Redesigning a minibinder against a DUF3090 domain-containing protein

The target is a DUF3090 domain-containing protein with this sequence: MTFYFDFENADAFATGAIGRPGERTFYLQVRAEGRTISVKCEKQQVAEMANHLRGMLNDMPEPAGGTTPDIAMLQGPVEQDFVLGTIGLGVDRAAMRMIVQLEEMIVLDLDDEEDLEDYLEEVEDDDELPASVVRVLLTPDQARAFCDVADMVVSSGRPPCRWCGAPLDPSGHACPKMN

The starting binder, our first working design, is: QDFKVLDRQVILKSKKLKEIKKKMEKFIEKEIKEFIKKLEKEDESPEEKFEKIRKKRQKLIKKALKKILEILKKLKQ

Structure prediction before any mutation:
């Protein structure tokens, strides 16, 4: 099923990984207007989004009350709505809003001529290709919360040490702040 | 510029048309990258630019598929 959502306000923009180390599945999640949309993505896509969003945020005022990273964590159960293809990231500086556009990946099997013919017939009527789109406008606070969680999720494979912040080995580590 | 596009929307699968798949994916990628550079100079909102890029990509996919179908029909002759 394909859908098109344009949310002028969000309750949350979230990310996380589900599964075991080495077998984790990454998601983006938009919660807005009573809907939850979960998009399967790659670790690199999360990392790149956070990097670019932070660059855009650096020119903006700091939030008065700080950030609430909990809001940018995945809310379960997570059911995949589509697989992420293209990401659009933007800033409206006059409105103090970040724009995030998530577009479904288009996968076409060239060995199936009948499916290709059906696909082309649909688009020759000036109809759009069947690919879902979600666009959402975020406050700087919402975008910063996303970036903070994204950084944790991307660097995660092990919990951080409560003393120095270094990733813990399952066998432990020699913590300089405890010695 | 106040926008950034991370483009990965199109995956073409083929066991028997591997070289054509590769060429078409590269063609679409190159054309989109050049179109994005053109839009960086335009004074439009990010939303308008995203929509133009999405529509451009759909046109390119349509062109690629039409060419592939022409090739496939010739292989049957």
């Amino acid at each position: 099923m394909t859908f098109y959502f344009d949310f002028e306000n969000a309750d949350a923009f979230a990310t996380g990984a589900i599964g075991r180390p080495g077998e984790r599945t990454f998601y983006l999640q938009v919660r807005a207007e009573g809907r939850t949309i979960s998009v399967k993505c790659e670790k690199q896509q999360v990392a790149e989004m956070a990097n670019h969003l932070r660059g855009m945020l650096n020119d903006m005022p700091e939030p008065a009350g700080g950030t609430t990273p909990d809001i940018a964590m995945l809310q379960g159960p997570v059911e995949q709505d589509f697989v992420l293809g293209t990401i659009g990231l933007g800033v409206d500086r006059a409105a103090m809003r970040m724009i995030v556009q998530l577009e479904e990946m288009i996968v076409l099997d060239l060995d199936d001529e009948e499916d290709l013919e059906d696909y082309l017939e649909e688009v020759e009527d000036d109809d759009e290709l069947p690919a879902s789109v979600v666009r959402v406008l975020l406050t700087p606070d919402q975008a910063r919360a996303f970036c903070d969680v994204a950084d944790m999720v991307v660097s995660s494979g092990r919990p951080p040490c409560r003393w120095c912040g270094a990733p813990l080995d399952p066998s432990g580590h020699a913590c300089p702040k405890m010695n | 510029q106040d926008f950034k596009v991370l483009d990965r929307q199109v995956i073409l699968k083929s066991k028997k048309l591997k070289e054509i798949k590769k060429k078409m994916e590269k063609f679409i990628e190159k054309e989109i990258k050049e179109f994005i550079k053109k839009l960086e100079k335009e004074d439009e909102s990010p939303e308008e630019k995203f929509e133009k890029i999405r529509k451009k990509r759909q046109k390119l996919i349509k062109k690629a598929l039409k060419k592939i179908l022409e090739i496939l029909k010739k292989l049957k002759q």

Every structure and binding effect described here comes from computational prediction, not from laboratory measurement.

The binder swaps L12M, K15L and K76I, placed together in the working design, leave predicted binding about where it was. M12 only grazes the target's L108 and L110, against which L12 rested, and position 15 loses its backbone hydrogen bond to target D111. I76 still touches target E113 but cannot form lysine's salt bridge. New contacts from binder L65 and I68 to target L116 may offset these losses. The swaps are not kept.

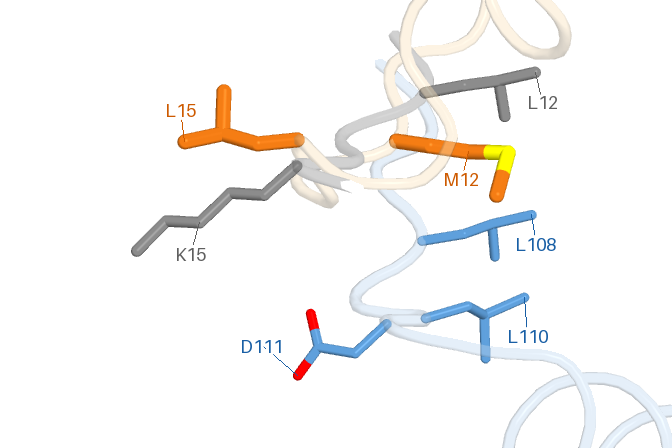
L12M and K15L beside target L108, L110 and D111, with old side chains in gray, new ones in orange and target residues in blue. Only one of the repeated predictions is pictured each time, with dashes for its possible hydrogen bonds; the discussion ignores those that don't recur across predictions.

The model suggests that R57K leaves affinity roughly unchanged. In the binder's second helix, R57 hydrogen-bonds to target T86, lies against it and forms a salt bridge with target E103. Lysine retains only the hydrogen bond, so the rest appears dispensable here. With nothing gained, R57 stays.

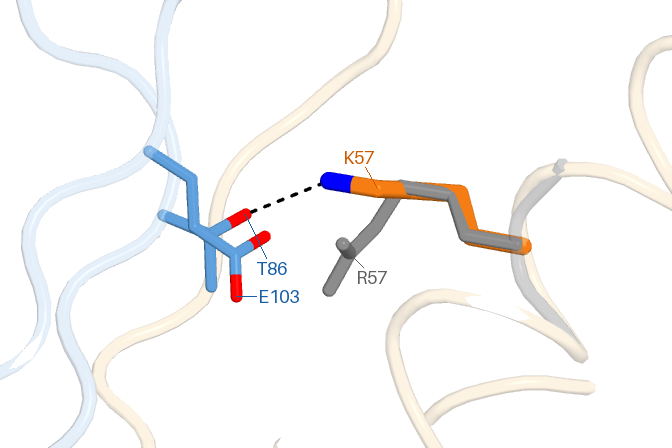
R57K with target T86 and E103.

The binder with S14R should bind less avidly than the working design. The small loop serine nestles against target L110 and hydrogen-bonds to target D111, whereas arginine finds no lasting partner. Although the neighborhood is acidic, a close fit seems to matter more than added positive charge, and S14 stays.

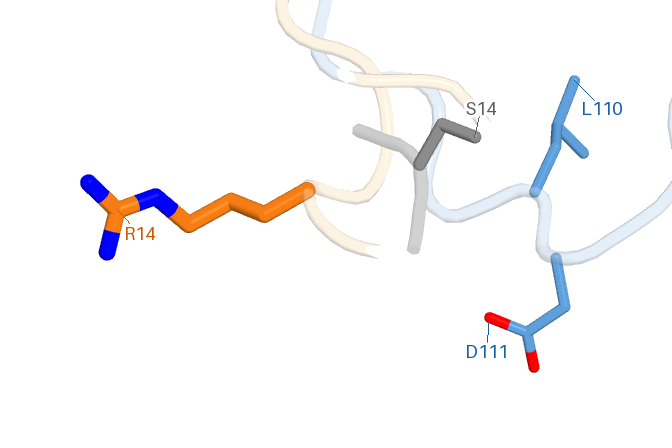
S14R with target L110 and D111.

V5Y, in the binder's first strand, shifts predicted binding unfavorably. Valine only brushes target T86 and I87, while tyrosine lies against the target's T86 and G88 and hydrogen-bonds to its E103. These added contacts do not explain the decline. The candidate is dropped.

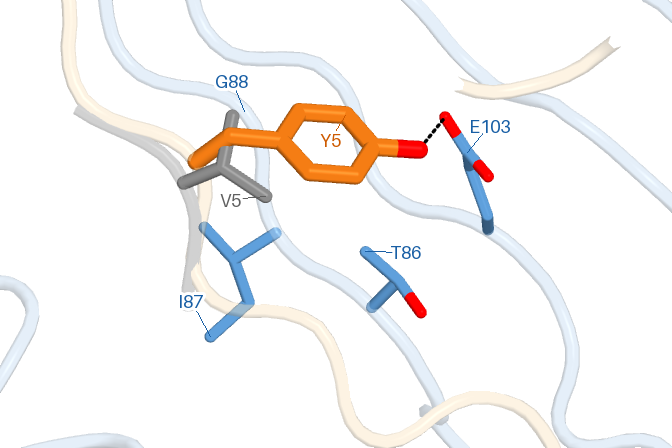
V5Y with target T86, I87, G88 and E103.

According to the model, L72K leaves affinity higher than before. Leucine, late in the second helix, merely rests against target E113. Lysine preserves that contact, adds a salt bridge to E113 and hydrogen-bonds to the backbone of target L110. A charged tip probably suits this polar site better than hydrocarbon alone. Farther away, binder E51 trades an unfavorable proximity to target E128 for bonds with target Y4 and R135. L72K joins the working design.

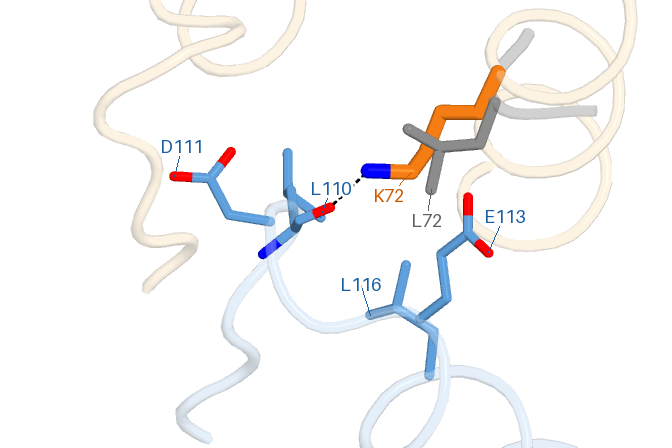
L72K with target L110, D111, E113 and L116.

A binder carrying K13I, R54W and L65E is expected to bind far less avidly than the working design. Previously, K13 paired with the target's backbone at L108 and L110, R54 lay against target E103, L129 and V133, and L65 sat among target L108, L116, Y119 and L120. The candidate cannot be placed reliably on the target, so its contacts are unknown. Putting glutamate into a hydrophobic patch is a plausible cause, but no swap is isolated. All are discarded.

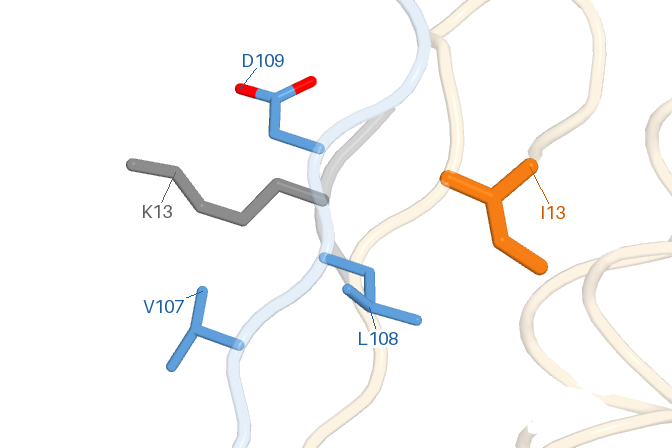
K13I with target V107, L108 and D109.

Introducing D7T, E47A and E51L moves modelled binding in an unfavorable direction. Loop position 7 loses its hydrogen bond to target T86. In the second helix, A47 gives up most of glutamate's contact with target I99 and R135, and L51 can neither hydrogen-bond to target Y4 nor pair with R135. Any of these losses could contribute, and the working design stands.

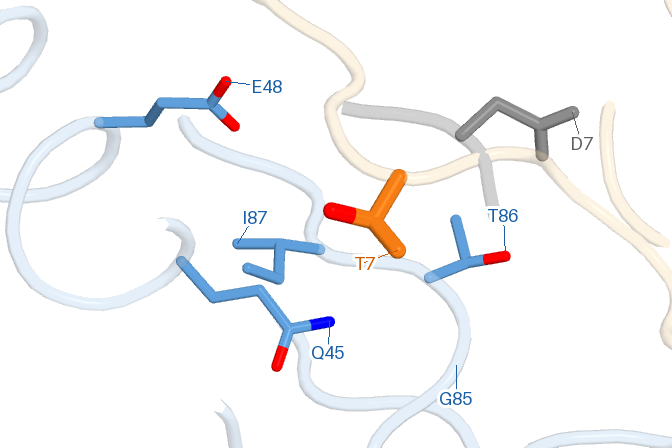
D7T with target Q45, E48, G85, T86 and I87.

The model puts affinity with L12F about where it was. Like leucine, phenylalanine in the binder's second strand lies against target L108 and L110. This hydrophobic surface apparently accepts a larger side chain without rewarding it, so L12 remains.

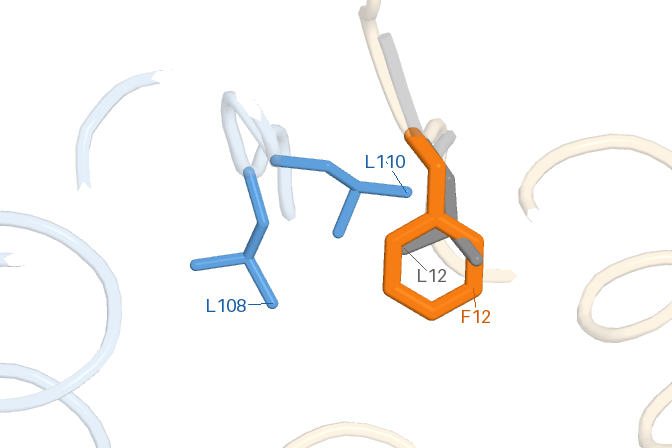
L12F with target L108 and L110.

With Q9M, E51K and K72L, the binder should hold the target less avidly than the working design does. Loop position 9 loses its backbone hydrogen bond to target I106. K51 loses glutamate's bonds to target Y4 and R135 and now shares the arginine's charge. K72L undoes the earlier gain, removing the salt bridge to target E113 and the hydrogen bond to target L110, so it probably explains some of the decline. None is kept.

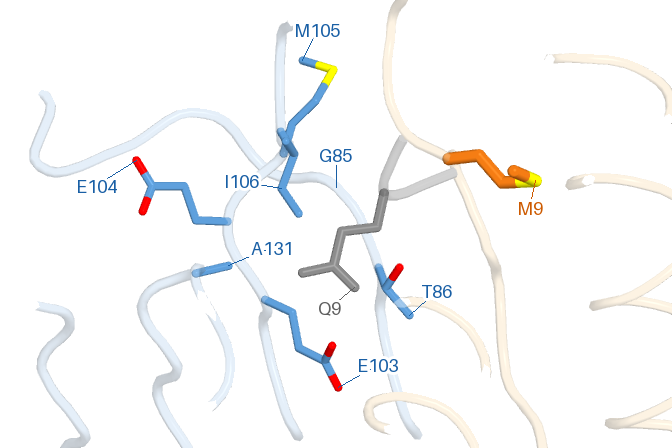
Q9M with nearby target residues including T86, M105 and I106.

R54M, placed alone in the working design, shifts computed binding unfavorably. Arginine lies against target E103, L129 and V133, whereas methionine meets target G88 and Q101, and binder P46 and E47 lose touch with target I99. A long, positive side chain beside acidic E103 may help seat the second helix. R54 stays.

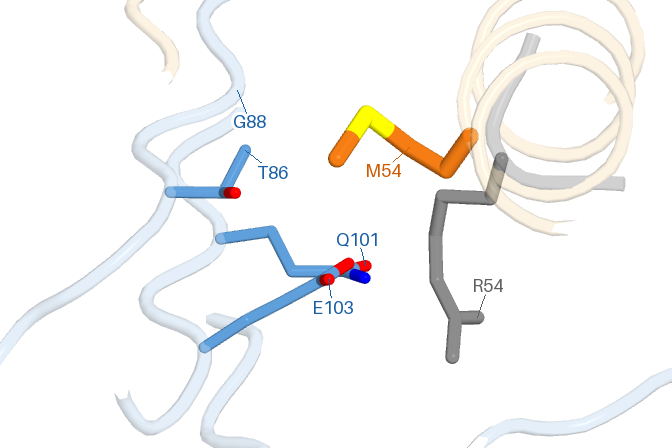
R54M with target T86, G88, Q101 and E103, the old binder overlaid on the new pose.

The model suggests that K13F, K15E and L65F leave affinity far lower than before. F13 touches target L110 but loses lysine's backbone pairing with target L108 and L110, while E15 loses the backbone bond to target D111, whose charge it now shares. F65 still occupies the hydrophobic patch, reaching target L110 instead of Y119. Binder I11 also loses its backbone bonds, which points to disrupted strand pairing without revealing which swap is responsible. The candidate is discarded.

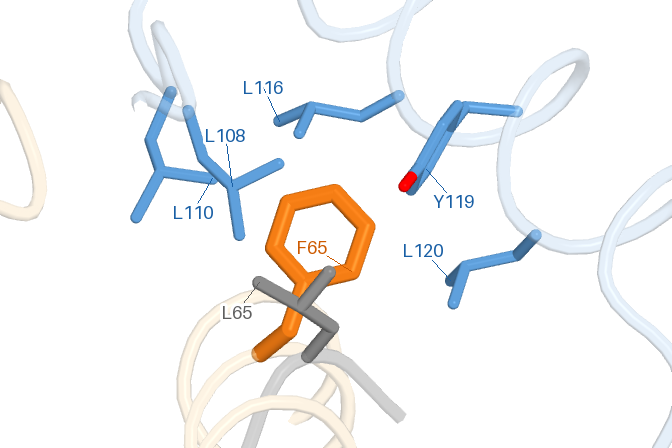
L65F with target L108, L110, L116, Y119 and L120.

The binder with K62D should bind far less avidly than the working design. From the second helix, lysine stretches along the target's L120 and V123, hydrogen-bonds to the V123 backbone and forms a salt bridge with target D126. Aspartate makes no stable contact, probably because it is too short and is repelled by D126. Binder E47 and E51 lose contacts as well. K62 stays.

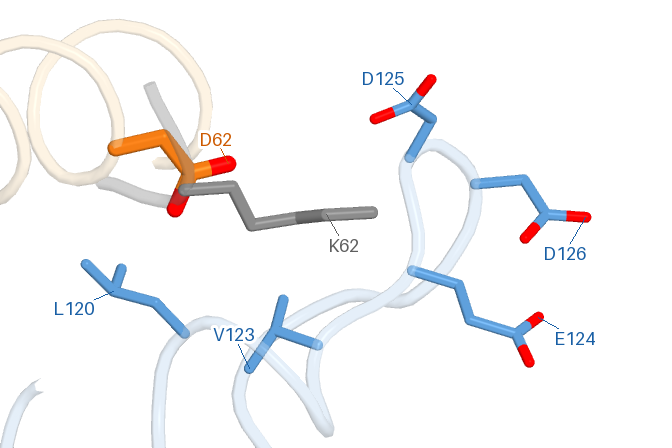
K62D with target L120, V123, E124, D125 and D126.

Putting E47I into the working design leaves predicted binding essentially where it was. Isoleucine still leans on target I99 and R135, although a backbone hydrogen bond with R135 disappears. Packing therefore seems to count for more than negative charge at this position. The swap is not adopted.

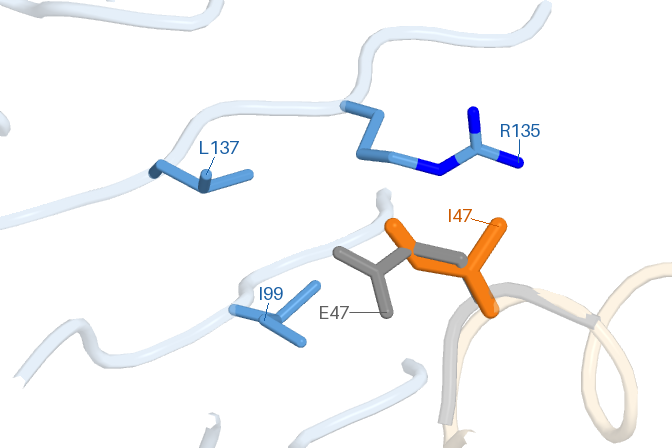
E47I with target I99, R135 and L137.

In the model, F3W, Q9G and K76R together raise affinity. W3, like phenylalanine, only skims target M56, L89 and G90, and R76 preserves the salt bridge to target E113. G9 keeps the backbone bond to target I106 and adds one to target T86, while neighboring binder R8 settles against target G85. Glycine's flexibility may let this loop fit more closely, but the credit belongs to the combination. All three swaps enter the working design.

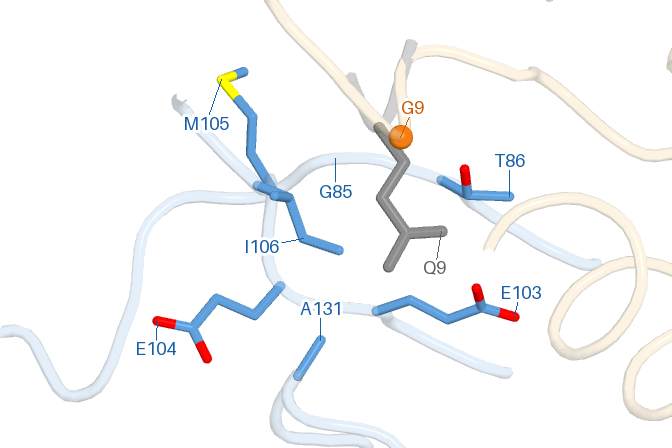
Q9G with nearby target residues including G85, T86 and I106.

The candidate with G9D, K15N and K21N is expected to bind less avidly than this working design. D9 loses glycine's backbone bonds to target T86 and I106. N15 keeps the backbone bond to target D111, though binder K16 loses its own, and position 21 in the first helix stays at the fringe of target L110. The loss at position 9 is a plausible but unproven cause. None is kept.

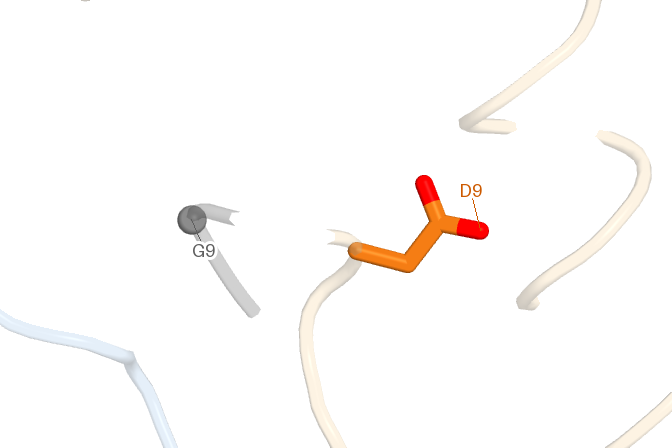
G9D with the old binder overlaid on the new pose and no target residue near enough to draw.

D2V, V5L and V10G, added to the working design, shift predicted binding sharply for the worse. V2 touches target M56 and V91 but loses aspartate's salt bridge to target R93 and its backbone bond to V91. L5 gains contact with target T86, while G10 gives up valine's packing against target I106, and binder G9 loses its backbone bonds. Consecutive glycines may leave the start of the second strand too flexible, though the swaps cannot be judged separately. They are discarded.

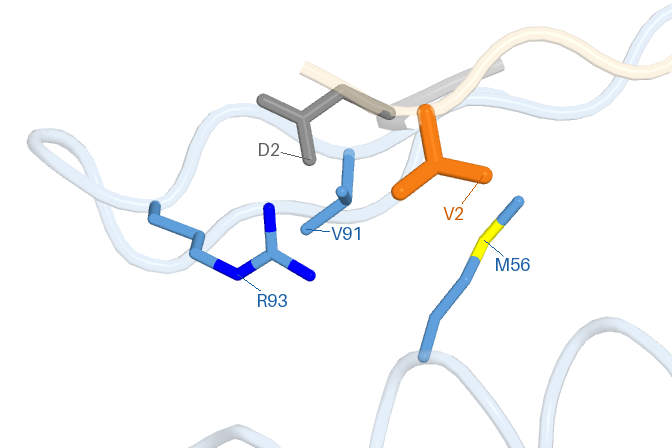
D2V with target M56, V91 and R93.

The model suggests that L12M alone leaves affinity about where it was. Methionine keeps leucine's contact with target L110 but not with L108, another sign that this position tolerates different hydrophobic side chains. L12 remains.

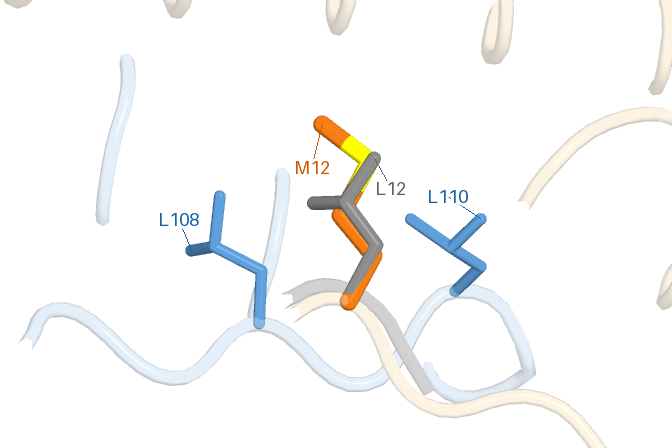
L12M with target L108 and L110.

The best design overall carries F3W, Q9G, L72K and K76R. Its interface is modelled with confidence, and it is predicted to bind far better than the starting binder. Its sequence is: QDWKVLDRGVILKSKKLKEIKKKMEKFIEKEIKEFIKKLEKEDESPEEKFEKIRKKRQKLIKKALKKILEIKKKLRQ

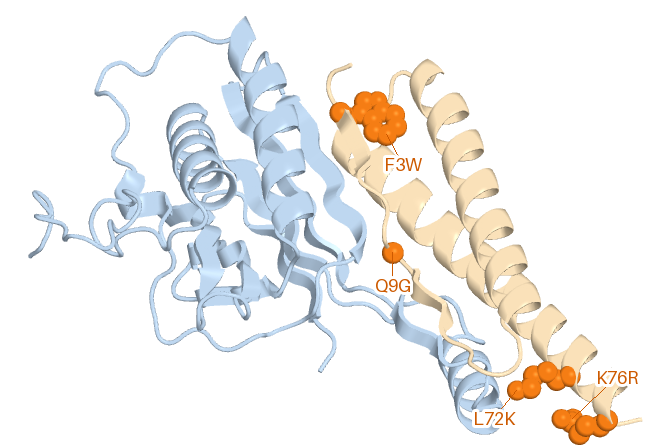
The final complex, with the target in pale blue, the binder in pale orange and side chains that differ from the start as orange spheres.

The predictions favor a binder that pairs backbones with the target's strands: binder positions 2, 4 and 6 with target V91, L89 and I87, and positions 9, 11 and 13 with target I106, L108 and L110. Around this pairing, they favor small, polar serine at binder position 14 and valine over tyrosine at 5. Aspartate at 2, glycine at 9 and valine at 10 also look preferable, on evidence from combined swaps only.

In the binder's second helix, the predictions favor long, positive side chains: R54 beside target E103, K62 reaching target V123 and D126, and K72 meeting target L110 and E113. Binder L65 in the hydrophobic patch and E51 opposite target R135 look worth preserving, although neither is tested alone. Binder position 12 tolerates methionine or phenylalanine, 47 isoleucine and 57 lysine. The predictions argue against aspartate at 62, methionine at 54, arginine at 14 and combinations that unzip the strand pairing, even when new contacts appear elsewhere.